The starting design was an 83-residue minibinder against a bacterial PhnB-like domain-containing protein.

Target sequence: MIQQKITPCLWVEKDAKSVAEYYLSIFKDGKLKDYRLFTKMPKDGNPDSDDLSGEFETAVMDLAGVEFSILAAGPLFKFNEAISLVINCKDQAEVDYYWDALTTNGGEEGPCGWCKDKYGLSWQVVPTEYFDLIHNSDPVISRKAMMNTFKQKKLIISELK

Starting binder: MFDYFFEGDQSPIERAMLILAQAAIRSGGDEAAFRKNYEEAYKQASDEDKEDLRELFDIVLENGSYPYFLRFAVFSLRPRRRR

Folding the sequences together gives this model.
Amino acid sequence: MIQQKITPCLWVEKDAKSVAEYYLSIFKDGKLKDYRLFTKMPKDGNPDSDDLSGEFETAVMDLAGVEFSILAAGPLFKFNEAISLVINCKDQAEVDYYWDALTTNGGEEGPCGWCKDKYGLSWQVVPTEYFDLIHNSDPVISRKAMMNTFKQKKLIISELK
Amino acid sequence: MFDYFFEGDQSPIERAMLILAQAAIRSGGDEAAFRKNYEEAYKQASDEDKEDLRELFDIVLENGSYPYFLRFAVFSLRPRRRR
């Protein structure tokens, strides 16, 4: 077994189990590996607090062969575009599937294959053929792909040709 | 950071894309600054490059693609080295 040296950890506000179930509904070959609820923690994450009504949750899941951990510990941190996850899609059907799954039910479409999911995590949904088009030795083909990429939100392979 | 020399190996669209990407990066995510830096770059561009540069800029602004287009713009440019 290859040990994963880098594990993304996702900070979310609450309900780590529902967060994991959301991603597992999208990445159907993934699995929940662990879920824990920690109670009687210092309130609001303050280690000096005498109030032990605080709770947080952890989950561990596999998505597309990558292990992720989830920490549900309140609204202190928010996702932004400085980190994004790239889904490399084999064809238009995969692009359509992941795009729809990520951008519905609270997600948000963005330009040039970027989107945000309902937790505000940034994704890029990219067909692998895109790079063959933009690096094509025929400059008519590469020019068209480059120009048309910037007109799109979801990338549509047939419109890049 | 590698400094690559792109002279003579680039298509006109690749040159225009590099010019636009440089203007966009200098602008720090501010669209007003991007418009200003584009105008400066357009004035300095060769006549051969101006039409593609203008077309790219117009597409990016009309479709709200700044700054997100940079990921694809920068990675679409193939580094070239002289032998």

The binder's first and third helices lay against a helical face of the target. Binder Ile13, Met17, Leu56, Ile59 and Val60 covered target Met146, Met147 and Phe150, while binder Asp52 and Glu55 formed salt bridges with target Arg143. The fourth helix and its preceding loop reached further, placing binder Phe69 on target Phe150, Tyr68 on Trp114, Arg71 on Gln124 and Phe72 on Cys112 and Tyr130. All structures and binding outcomes described here were computed predictions, not measurements.

## Mutant 1

Introducing Glu14→Met/Arg71→Thr was predicted to raise binding, and this mutant became the incumbent. Methionine packed on target Met146, which the glutamate had only grazed, while threonine kept the hydrogen bond to target Gln124 without arginine's packing. Binder Phe75 also gained contacts with target Phe131 and His135. A nonpolar neighbour plausibly suited Met146, although neither substitution was tested alone.

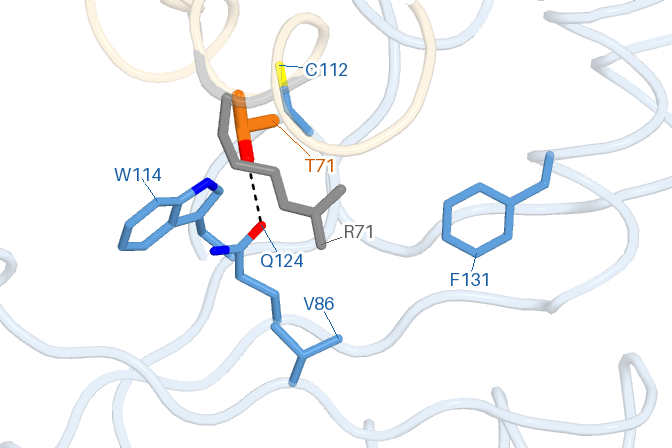
Arg71→Thr near target Trp114 and Gln124, with the old side chain gray, the new one orange and target residues blue. In every panel, a dashed line is a polar contact in that particular model; the text follows the consensus of the predictions, so the two can differ.

## Mutant 2

With Ile13→Leu/Phe69→Tyr, modelled binding was compromised, and the incumbent stood. Ile13 had rested on target Arg143 and Met147, and Phe69 on target Phe150. The mutant had no reliable pose, so the effects of altered branching and an added hydroxyl could not be traced.

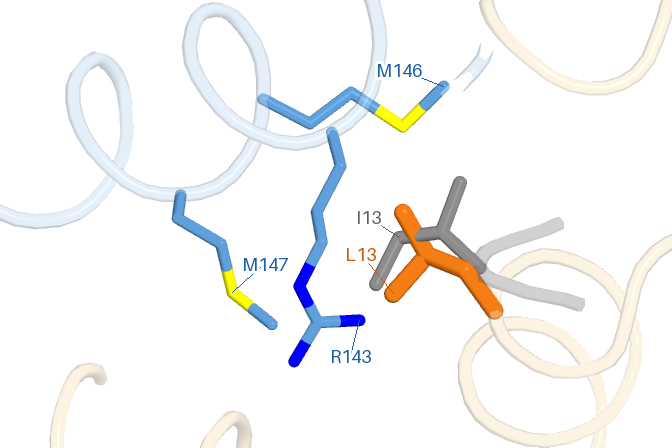
Ile13→Leu near target Arg143, Met146 and Met147.

## Mutant 3

The binder with Tyr68→Phe/Phe69→Asp underperformed the incumbent in the prediction and was dropped. It could not be placed with confidence. Phenylalanine lacked the hydroxyl available for Tyr68's hydrogen bond to target Glu81, and aspartate put a charge where a ring had met target Phe150, probably a poor exchange.

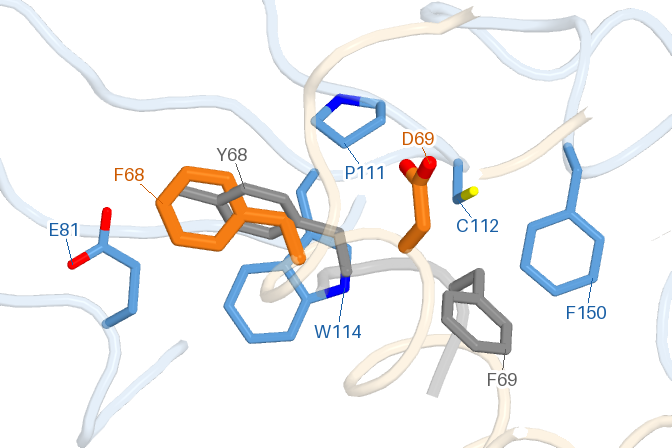
Tyr68→Phe/Phe69→Asp near target Glu81, Trp114 and Phe150.

## Mutant 4

Given Phe69→Leu/Phe75→Gln, the mutant was expected to surpass the incumbent, which it replaced. Leucine preserved the packing on target Phe150. Phe75 had lain against target Val86, Tyr130 and Phe131; glutamine still touched Tyr130 and hydrogen-bonded to target Gln124 and the Cys112 backbone. Its amide may have suited these polar partners, offsetting binder Tyr68's lost bond to target Glu81.

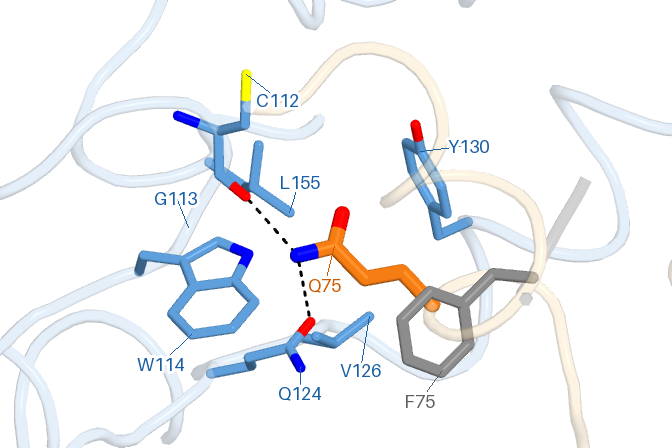
Phe75→Gln near target Cys112, Gln124 and Tyr130.

## Mutant 5

Met17→Leu/Val60→Ala was strongly unfavorable for predicted binding and was discarded. Methionine had spanned target Met146 and Phe150, whereas leucine scarcely reached Met146. Alanine still touched Phe150, but the pose shifted and binder Ser65 lost both its packing and its hydrogen bond there. The shorter side chains apparently covered this patch less well.

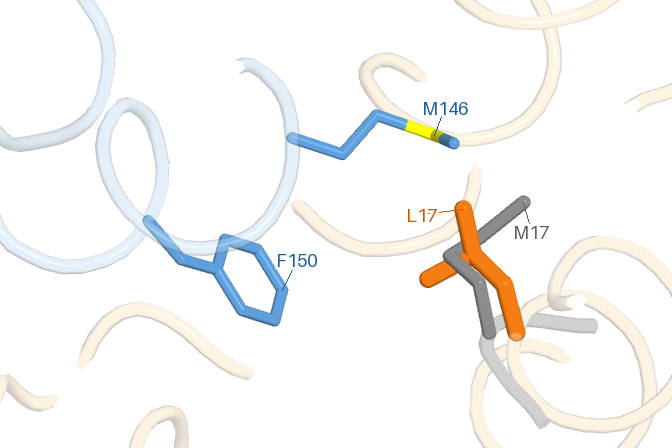
Met17→Leu near target Met146 and Phe150.

## Mutant 6

Introducing Glu55→Tyr/Leu56→Val lowered computed binding, leaving the incumbent in place. Both new residues touched target Met147, but tyrosine forfeited the salt bridge to target Arg143 and valine no longer reached target Phe150. Either loss could have contributed.

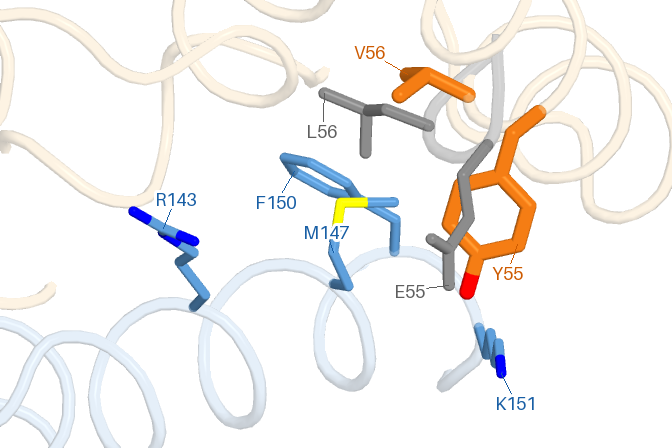
Glu55→Tyr/Leu56→Val near target Arg143, Met147 and Phe150.

## Mutant 7

With Leu56→Glu/Ser65→Lys, binding would probably have been severely compromised, and the pair was rejected. No dependable pose emerged. Leu56 had packed on target Met147 and Phe150, and Ser65 had hydrogen-bonded to the Phe150 backbone, so two charged side chains were presumably ill suited to this largely nonpolar site.

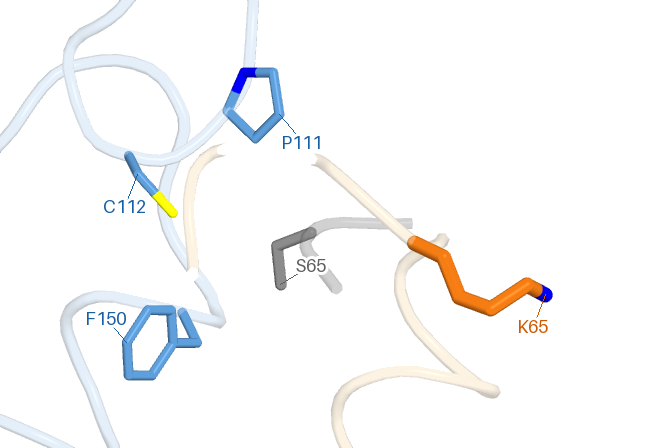
Ser65→Lys, laid onto the incumbent's pose, near target Pro111, Cys112 and Phe150.

## Mutant 8

The binder with Phe5→Leu/Leu56→Ala was predicted to underperform the incumbent and was set aside. Position 5 made no persistent target contact in either form. Alanine at 56 retained target Met147 but, like valine, lost Phe150, suggesting that a short side chain could not span the two.

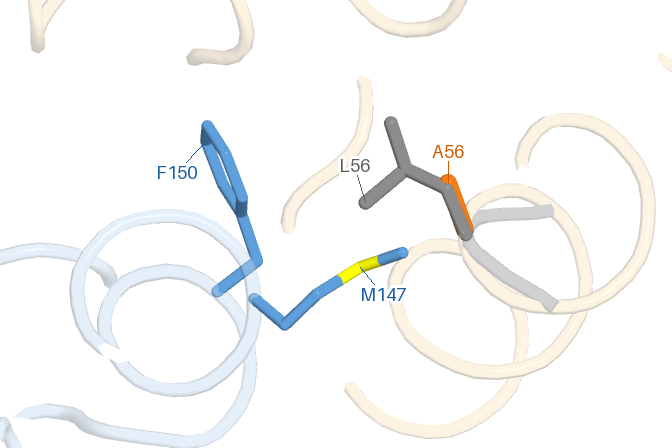
Leu56→Ala near target Met147 and Phe150.

## Mutant 9

Given Tyr68→Phe/Thr71→Trp, the mutant was expected to fall far short of the incumbent, which was retained. Phenylalanine kept target Pro111 and Trp114 but lost Cys112. Tryptophan exchanged threonine's hydrogen bond to target Trp114 for one to Gln124, and binder Gln75 lost its bonds to Gln124 and Cys112. The bulky indole may have displaced that glutamine.

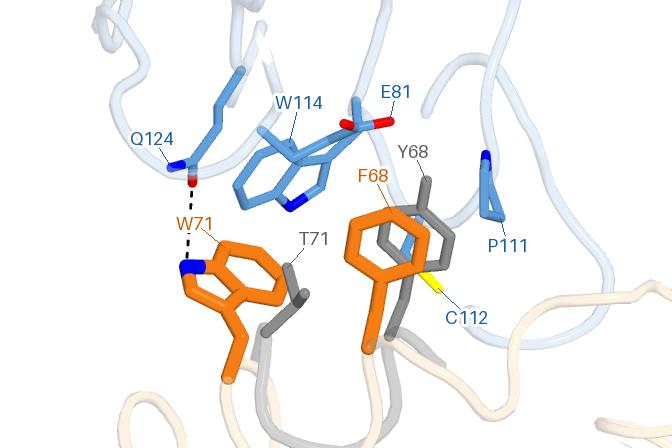
Tyr68→Phe/Thr71→Trp near target Pro111, Trp114 and Gln124.

## Mutant 10

Ser76→Ala/Arg78→Gly was unfavorable for modelled binding and was not kept. Serine had packed on target Tyr130 and Phe131 and hydrogen-bonded to His135; alanine offered only a backbone bond to His135. Glycine gave up arginine's salt bridge with target Asp132 and most of its contact with Phe131. The cost could not be apportioned between them.

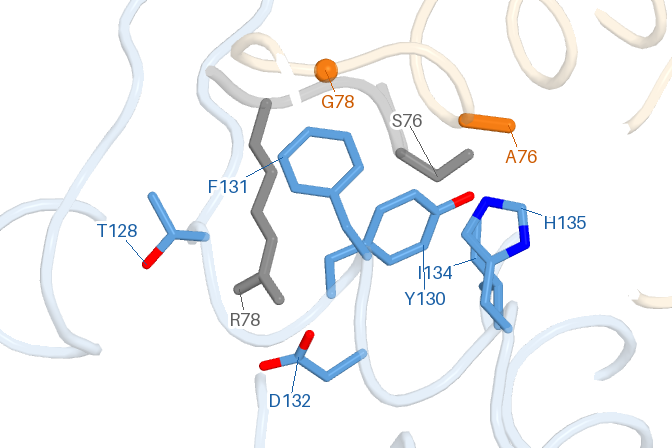
Ser76→Ala/Arg78→Gly near target Phe131, Asp132 and His135.

## Mutant 11

Introducing Leu69→Trp/Ser76→Ile sharply lowered predicted binding, so the incumbent remained. Tryptophan still met target Phe150, but the pose moved, and isoleucine lay on target Ile134, Met146 and Phe150 instead of serine's partners. Binder Val60 and Ser65 ceased to pack on Phe150, suggesting that added bulk disturbed the fit around that ring.

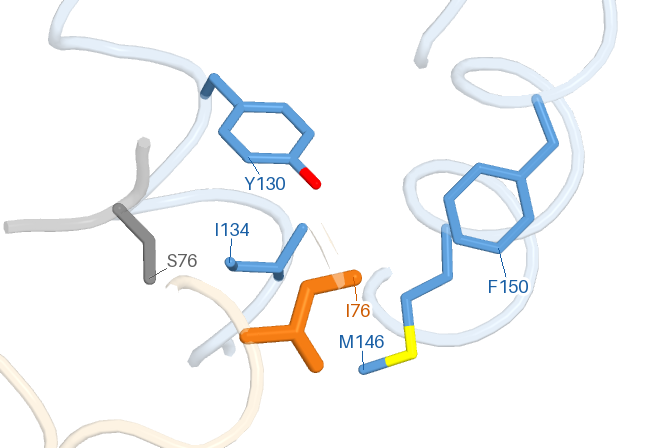
Ser76→Ile, with the old binder laid onto the new pose, near target Ile134, Met146 and Phe150.

## Mutant 12

With Ile13→Tyr/Asp52→Lys, binding would probably have been weakened, and the mutant was abandoned. Tyrosine kept target Arg143 and Met147 but lost Met146. Lysine made no lasting contact, and the salt bridges from binder positions 52 and 55 to Arg143 both disappeared, as might follow from placing a positive charge near arginine.

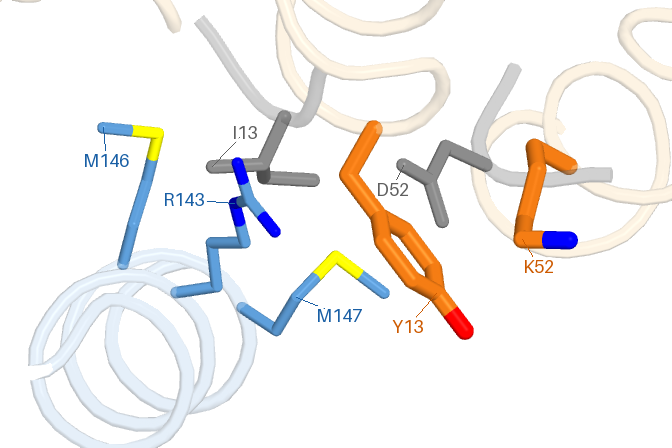
Ile13→Tyr/Asp52→Lys near target Arg143, Met146 and Met147.

## Mutant 13

The binder with Tyr68→Gln/Phe72→Val was predicted to outbind the incumbent and succeeded it. Glutamine relinquished target Pro111 but kept Cys112 and Trp114, adding a hydrogen bond to the latter. Valine packed on target Cys112 and Phe150, whereas phenylalanine had lain on Tyr130 and Met146. In the shifted pose, binder Gln75 lost its bond to Cys112 but gained bonds to target Tyr130 and His135. Removing two rings perhaps let the fourth helix settle more favorably.

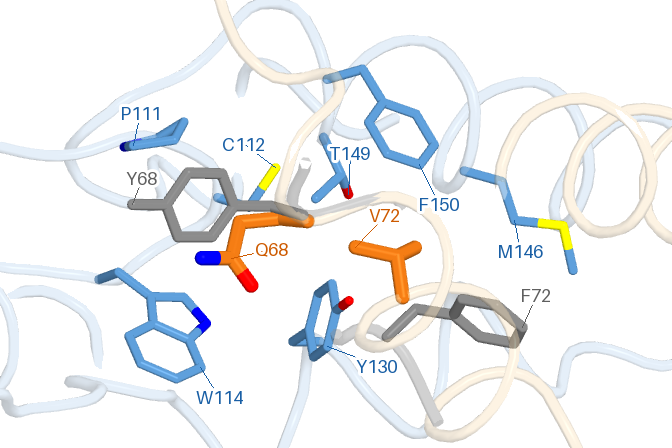
Tyr68→Gln/Phe72→Val near target Cys112, Trp114 and Phe150.

## Mutant 14

Given Leu56→Met/Val72→Ala, the mutant was expected to bind far less well than the new incumbent and was discarded. Methionine retained both of leucine's partners, target Met147 and Phe150. Alanine kept Phe150 but lost target Cys112, and binder Gln68 lost its hydrogen bond to target Trp114. Underfilling at 72 was a plausible cause, though not an isolated one.

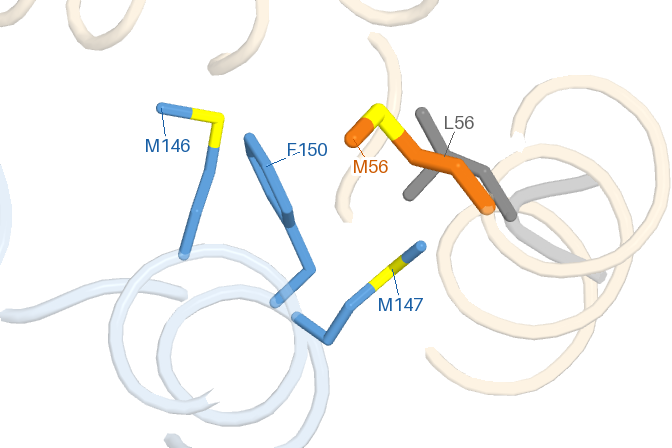
Leu56→Met near target Met146, Met147 and Phe150.

## Mutant 15

Val60→Ala/Arg80→Lys was highly unfavorable for computed binding and was rejected. The mutant's placement was uncertain. Since Arg80 had made no stable target contact, suspicion fell on trimming Val60 against target Phe150, a substitution shared with mutant 5.

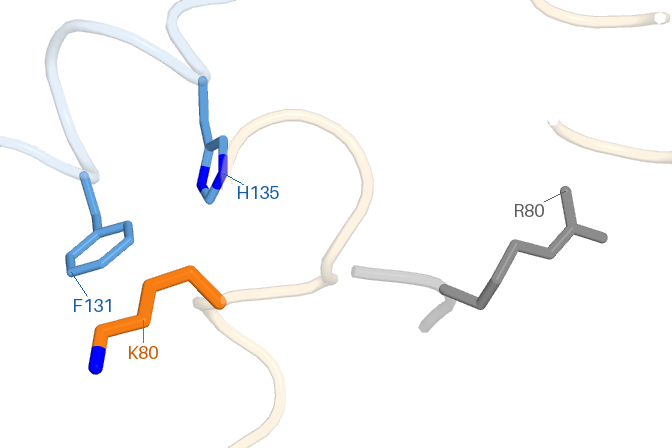
Arg80→Lys, laid onto the incumbent's pose, near target Phe131 and His135.

## Mutant 16

Introducing Gly64→Asp/Arg78→Gly left predicted binding about the same, and the incumbent was kept. Position 64 only brushed target Pro111 in either form. Glycine lost arginine's packing on target His135 and its hydrogen bonds to the His135 and Asn136 backbone. These contacts seemed dispensable in this pose, unless the aspartate compensated.

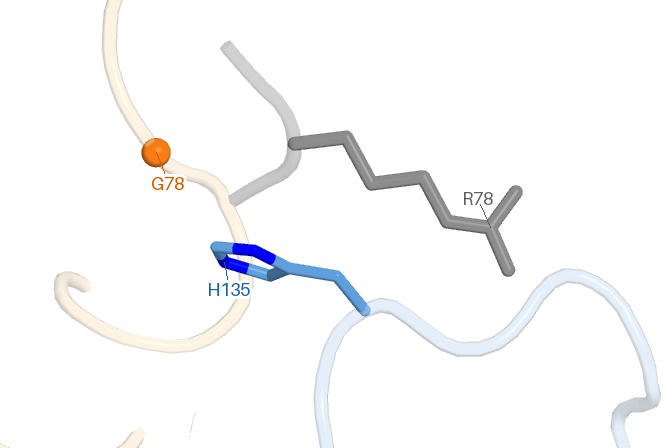
Arg78→Gly, with the old binder laid onto the new pose, near target His135.

## Mutant 17

With Val72→His/Pro79→Asn, binding would probably have been greatly impaired, and neither substitution was adopted. No credible pose was obtained. Valine had packed on target Cys112 and Phe150, a site where a larger, polar imidazole may have fitted badly, and proline had rested on target His135.

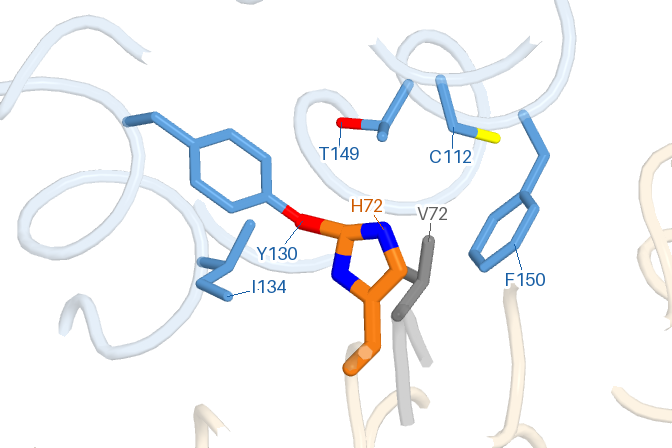
Val72→His near target Cys112, Tyr130 and Phe150.

## Mutant 18

The binder with Leu56→Tyr/Leu69→Met was predicted to underperform the incumbent by a wide margin and was dropped. Tyrosine kept target Met147 but lost Phe150, while methionine, like leucine, packed on Phe150. Hydrogen bonds from binder Gln68 to target Trp114 and from the binder Leu77 backbone to target His135 also vanished. Greater size at 56 evidently did not ensure better coverage.

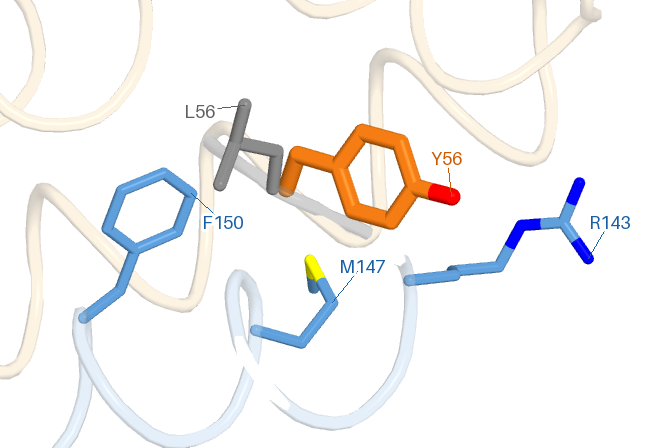
Leu56→Tyr near target Arg143, Met147 and Phe150.

## The resulting design

Mutant 13 was the best overall, carrying Glu14→Met/Tyr68→Gln/Phe69→Leu/Arg71→Thr/Phe72→Val/Phe75→Gln. It was predicted to bind far better than the starting design, and its interface was modelled with confidence.

Final binder: MFDYFFEGDQSPIMRAMLILAQAAIRSGGDEAAFRKNYEEAYKQASDEDKEDLRELFDIVLENGSYPQLLTVAVQSLRPRRRR

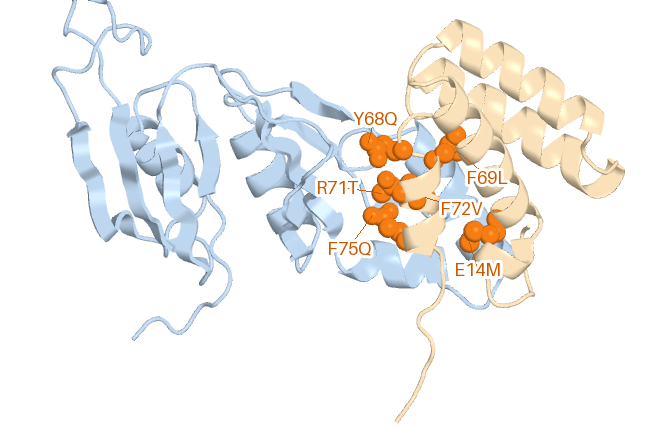
The whole final complex, with the target pale blue, the binder pale orange and side chains that differ from the start as orange spheres.

Because substitutions came in pairs, preferences at single positions remained inferences. The predictions favored medium-sized nonpolar side chains around target Met146, Met147 and Phe150, supplied by binder Ile13, Met17, Leu56, Ile59, Val60, Leu69 and Val72. Every mutant that replaced Leu56 or shortened Val60 fared worse. Beside this core, they favored acidic residues at binder 52 and 55 facing target Arg143, and a small serine at 65 bonding to the target Phe150 backbone.

Toward target Trp114, Gln124 and Tyr130, the predictions favored neutral polar side chains: binder Gln68, Thr71 and Gln75. The binder's tail appeared less critical, at least at Arg78. The changes to avoid were charges against the nonpolar patch, a positive residue near target Arg143, alanine in place of core side chains, and bulky rings introduced at binder 56, 69, 71 or 72.